# Designing a Minibinder for MbtK

Our target is the lysine N-acyltransferase MbtK from Actinomycetes.

Target sequence: MSFQLTPVDPAADGPLLHSWVTAPRARFWQMQGASQADVVAAYAEIDASPHHDAFLGRVEGEPVFLTERYDPAADPVSQVFEVEPGDIGMHLLVGPTTVPVPGFTLAVMRTVLAWLFDDPVVHRVVVEPDAANTAVHRLNALAGFVVVGEVELPTKRALVSTCTREQFLASLRSSEMTA

Starting minibinder: MFDELLEKVKKEDTKETRKELLDFLLKEAKEDGLKFDKEEVESKIKGAKNKEEFIKVMEEMLDKLIDFNGFIS

Predicted starting complex, target first:
Amino acid sequence: MSFQLTPVDPAADGPLLHSWVTAPRARFWQMQGASQADVVAAYAEIDASPHHDAFLGRVEGEPVFLTERYDPAADPVSQVFEVEPGDIGMHLLVGPTTVPVPGFTLAVMRTVLAWLFDDPVVHRVVVEPDAANTAVHRLNALAGFVVVGEVELPTKRALVSTCTREQFLASLRSSEMTA
Amino acid sequence: MFDELLEKVKKEDTKETRKELLDFLLKEAKEDGLKFDKEEVESKIKGAKNKEEFIKVMEEMLDKLIDFNGFIS
């Protein structure tokens, strides 16, 4: 619950982000071969864009996750998926930990979704994970996402999935009933 | 791919369908750089008395992958 979101500072956060996105566990982030300068440049481009934002999530000052939000109407996904008013795109990467906490990634996902839905114009979150990313498809289902279909994007074959505000809230109630 | 292999075990619980699902999860873990404790996994599988308990062990392995492998969209 105590997450603080701060905009990514490309120069200051570059070394941390480089270590995260080039690790084998982050292979679906598509930056495995990136230099630190490549990472800085990528996040500087996001920082300059009116359609894409990047934030670090922090707990007591310590960076824990990277999240991005974007306008799917301005993204290649709009060419293969019918974007609707109130749609927002999302990316999430949870940083490494030496002491795993069961269910931590789902808790982060739910925190980010709650943050996105706090904006009353946001009605549906859109994600486009690599179809081969087995773990994320289960995570998404637990958080209330429903699969729309597999599509070809310029860089990957994706399993486009969406989560309405109502589906998200329903997922929270199901979790409480089984807890 | 996980869901397809899981459905195979649900429809027909055999040594072969179980191995296919377990091997898939071990391969995914290796690609992410996650090492399962082989003795712990073997012990949990041996202790599974039916297909429902076996499936629970497989789902627990996937849940560990979720917490190791961050969400990527």

Every structure and binding effect we discuss is a computed prediction, not a measurement.

## The helices and the adjoining loop

We begin with F24E/D63P, which is predicted to make a far worse binder. Originally, the binder's F24 rests against target T134, and its D63 forms a salt bridge with target R138. The variant cannot be placed reliably. Lost packing or a proline disrupting helix 4 could be responsible, so we keep the starting design.

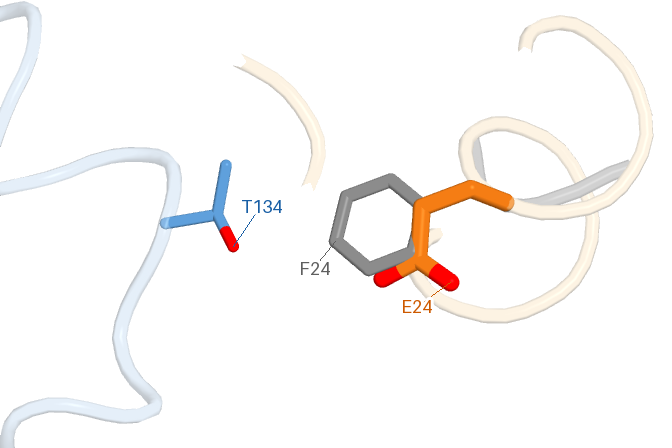
F24E near target T134, with the variant laid onto the earlier pose; close-ups show old side chains in gray, new ones in orange and target residues in blue. Each close-up shows one of several predicted models, with close polar atoms joined by dashes; the description keeps to bonds found in a majority of the models.

When introduced into this binder, G70A has essentially no effect on predicted binding. The loop glycine only grazes target R25 and L92 through V94, while alanine leans on target T105. That apparently buys little, and the edit is set aside.

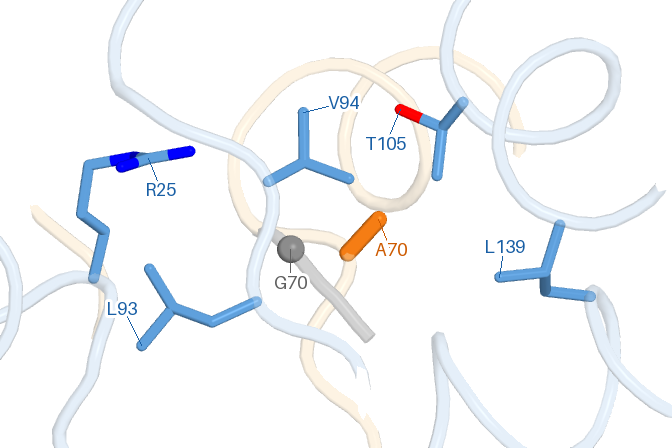
G70A with target R25, L93, V94 and T105.

Under D32M/S73N, the interface is expected to weaken. Methionine keeps the backbone hydrogen bond to target R25 but forfeits the salt bridge to R27. The binder's terminal asparagine gains a hydrogen bond to target H91, which serine only brushed. The lost charge pair may outweigh that gain, and we keep neither edit.

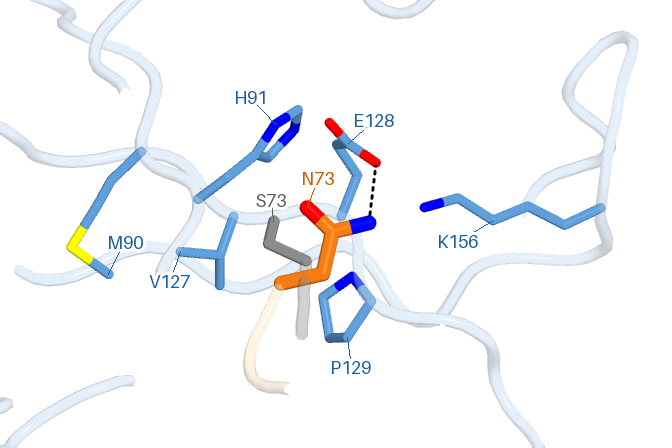
S73N with target M90, H91, E128 and P129.

It seems from the prediction that D67T is highly unfavorable to binding. The binder's D67, in helix 4, hydrogen-bonds to the backbone of target G103, F104 and T105, and to the T105 side chain. With threonine, no dependable complex emerges. Presumably a shorter, neutral side chain cannot replace the carboxylate, so D67 stays.

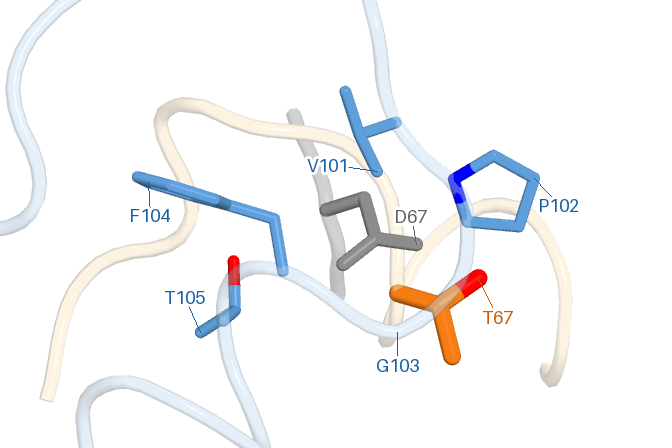
D67T with target V101 through T105.

Swap in D32Y/F68W and we end up with a weaker predicted binder. Tyrosine lies against target R27 and F28, giving up the R27 salt bridge and the R25 backbone bond; binder E28 loses its bridge to R27 too. Tryptophan keeps a backbone bond to target R25, but its packing shifts from R25 to T98 and P100. Either edit could be costly, and we drop both.

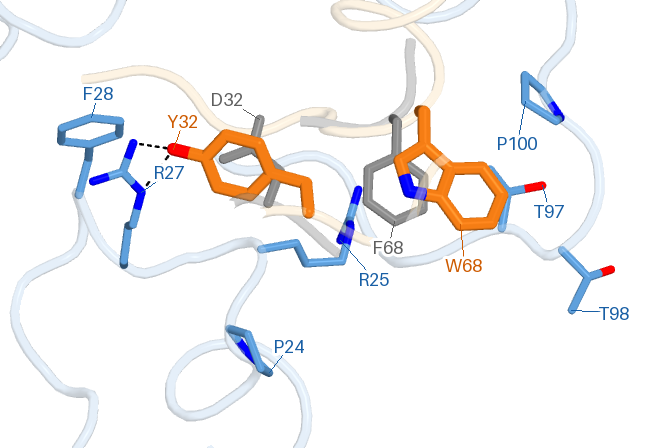
D32Y/F68W with target R25, R27, F28, T98 and P100.

Next comes I72G: probably a better binder, by the prediction. The loop isoleucine makes a backbone hydrogen bond with target L92, whereas glycine only skims L92 and V136. The contacts don't explain the gain, though a flexible loop might settle more easily. This becomes the best design so far.

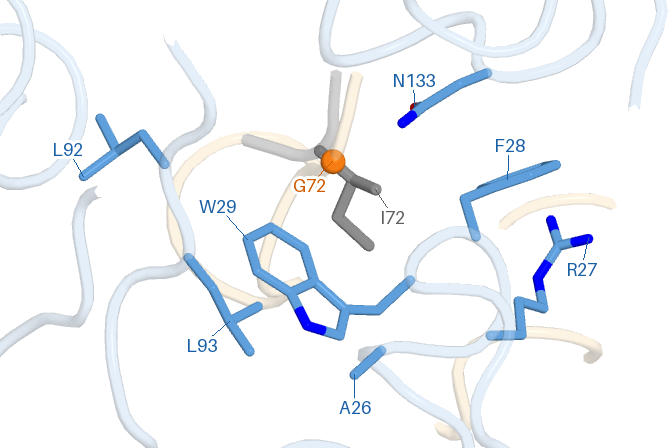
I72G with target F28, W29, L92, L93 and N133.

## The surface around target R25 and R27

Introduced into this new binder, D32L severely impairs predicted binding. Leucine, in helix 2, touches target R25 but loses both the backbone bond there and the salt bridge to R27. The bridge from binder E28 to R27 also disappears. Because this edit stands alone, it is our clearest sign that the site prefers aspartate to a hydrophobic side chain. We retain D32.

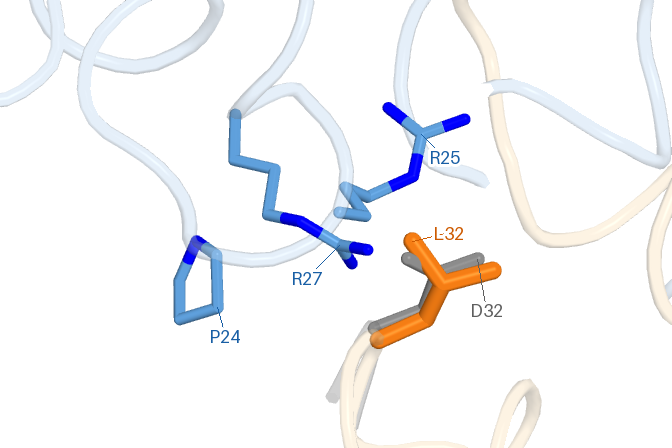
D32L with target P24, R25 and R27.

Under G70A, now alongside G72, the modelled interface becomes stronger. Where glycine made only glancing contact, alanine forms backbone hydrogen bonds with target R25 and V94 and nestles against R25, A26 and L93. The same edit did little earlier, so its value seems to depend on the neighboring loop residues. We carry it forward.

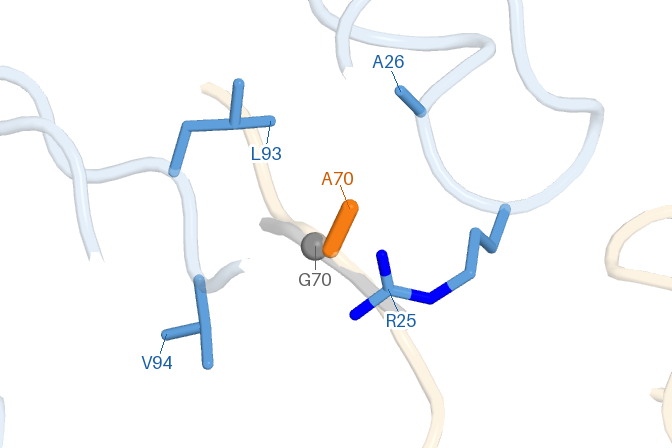
G70A with target R25, A26, L93 and V94.

The pair F68I/A70N seems strongly unfavorable to predicted binding. Isoleucine trades the phenylalanine's backbone bond and packing at target R25 for contact with P100. Asparagine loses the alanine's backbone bonds to R25 and V94. Both positions loosen their hold on R25, which may explain the decline, and neither edit is kept.

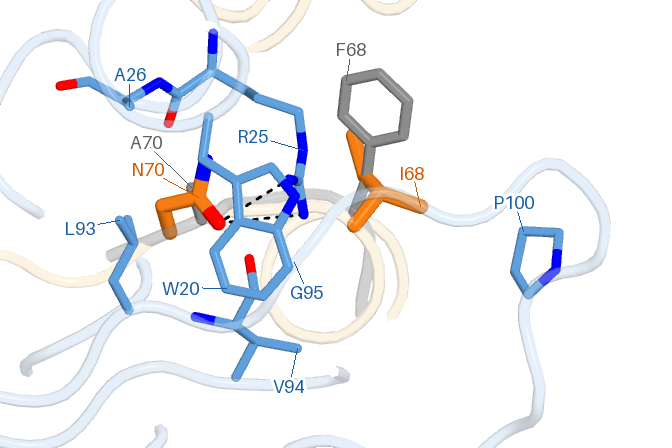
F68I/A70N with target R25, V94, G95 and P100.

## The loop between target V94 and N133

Swap in A70G/F71L and the binder is expected to end up weaker. Glycine preserves the backbone bonds but loses the methyl group's packing. The binder's F71 sits among target V94, T105, A135, V136 and L139; leucine loses V94 and A135 while adding a backbone bond to N133. Binder D63 also loses its bridge to target R138. We cannot assign the cost to one edit, and the best design so far stands.

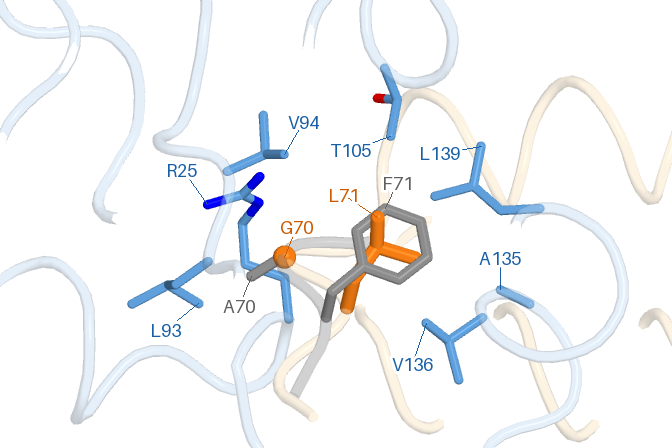
A70G/F71L with target R25, V94, T105, A135, V136 and L139.

For F2Y/F71G, the prediction is a better binder. Tyrosine, in helix 1, meets target T134 as phenylalanine did. Glycine abandons the ring's hydrophobic contacts and makes a backbone bond to target N133, while binder G72 bonds to L92 and D67 regains its bond to F104. The previous candidate gains these bonds too, so they cannot be the whole explanation. We adopt both edits without crediting either alone.

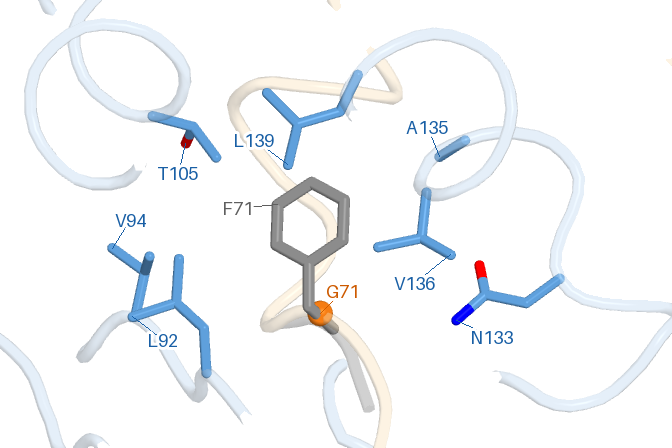
F71G with target L92, V94, N133, A135 and V136.

When introduced at the end of helix 4, N69E leaves predicted binding about the same. Asparagine touches target A135, and glutamate also reaches F28. Its charge finds no salt bridge, perhaps explaining the lack of benefit. We stay with N69.

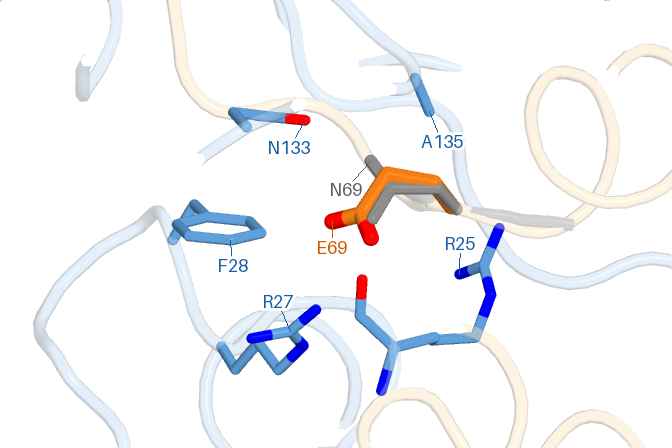
N69E with target F28, N133 and A135.

Under E31Y/A70I, the computed interface becomes much weaker. Tyrosine still lies against target R27 but cannot form the glutamate's salt bridge. Isoleucine loses the backbone bonds to target R25 and V94 and contacts A135 and V136 instead, as though too bulky for the alanine's place. We discard the pair.

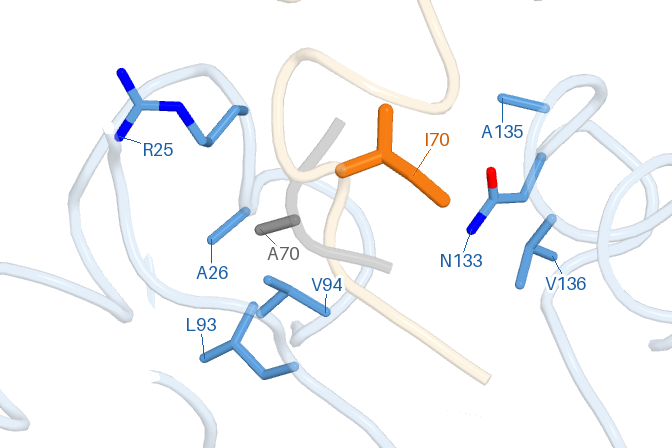
A70I with target R25, V94, A135 and V136.

It seems that A70N by itself is unfavorable to predicted binding. Asparagine only brushes the target, losing the backbone bonds to R25 and V94 and the close fit against A26 and L93. This suggests that position 70 needs to be small for the backbone to approach, so alanine stays.

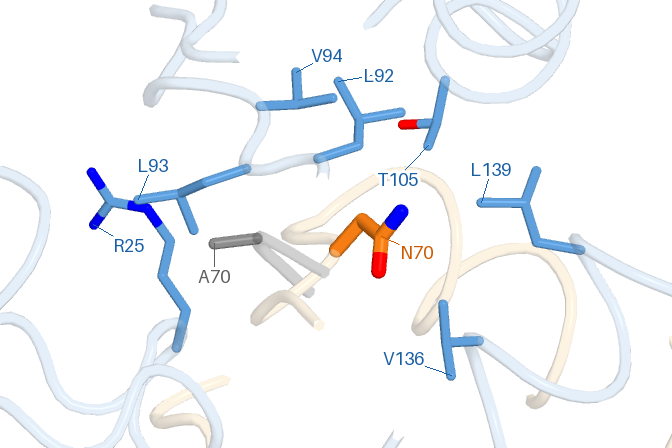
A70N with target R25, L92, L93 and V94.

## Where helices 2 and 4 meet the target

Swap in E31D/L65P and we get a far weaker predicted binder. Beforehand, the binder's E31 forms a salt bridge with target R27, and its L65 hardly reaches target A135. Afterward, the binder's placement is too uncertain to read contacts. Aspartate may be too short, or proline may distort helix 4. Neither is carried forward.

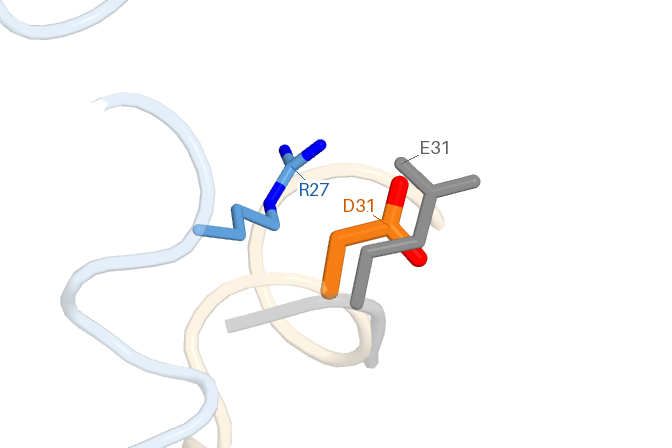
E31D near target R27, with the variant laid onto the earlier pose.

Now take N69Q/A70G: probably a better binder, according to the prediction. Glutamine exchanges contact with target A135 for a backbone bond to R25 and a hydrogen bond to N133. Glycine keeps the backbone bond to V94 but releases R25. Position 69 may be taking over that link, although the edits are not tested separately here. We keep both.

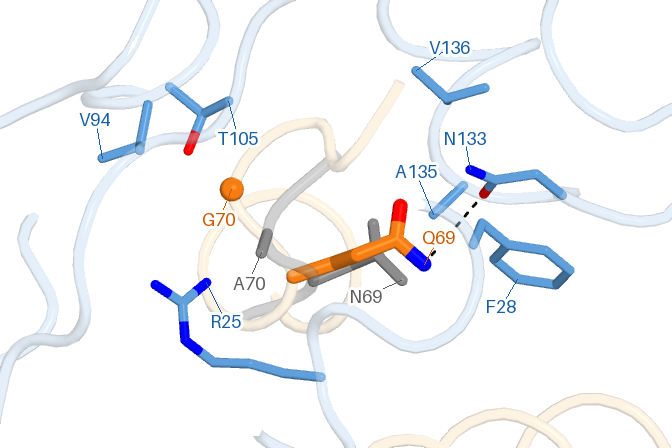
N69Q/A70G with target R25, V94, N133 and A135.

## What MbtK wants from a binder

That candidate is the overall best, carrying F2Y/N69Q/F71G/I72G, with position 70 back at glycine. It is predicted to bind far better than the start, with a confidently modelled interface.

Final sequence: MYDELLEKVKKEDTKETRKELLDFLLKEAKEDGLKFDKEEVESKIKGAKNKEEFIKVMEEMLDKLIDFQGGGS

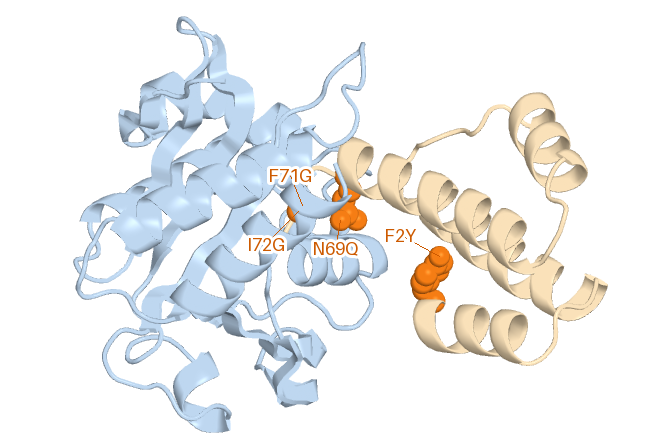
The final complex, with the target pale blue, the binder pale orange and side chains that differ from the start as orange spheres.

The predictions favor acidic anchors: binder E28, E31 and D32 around target R27, E59 against R138, and D67 at the G103 to T105 backbone. D32 and D67 have the most direct support, from single edits.

The favored design also sets aromatic Y2 and F24 against target T134, F68 against R25, and aliphatic L62, L65 and I66 around A135. Polar Q69 links target R25 and N133. In the loop, the predictions favor glycine or alanine at 70, depending on its neighbors, and glycines at 71 and 72, with backbone hydrogen bonds reaching target V94 and L92.

They argue against hydrophobic residues at 32, threonine at 67 and anything larger than alanine at 70. Removing the charge at 31, replacing F68 and putting proline in helix 4 also look risky, though each appears only in paired edits.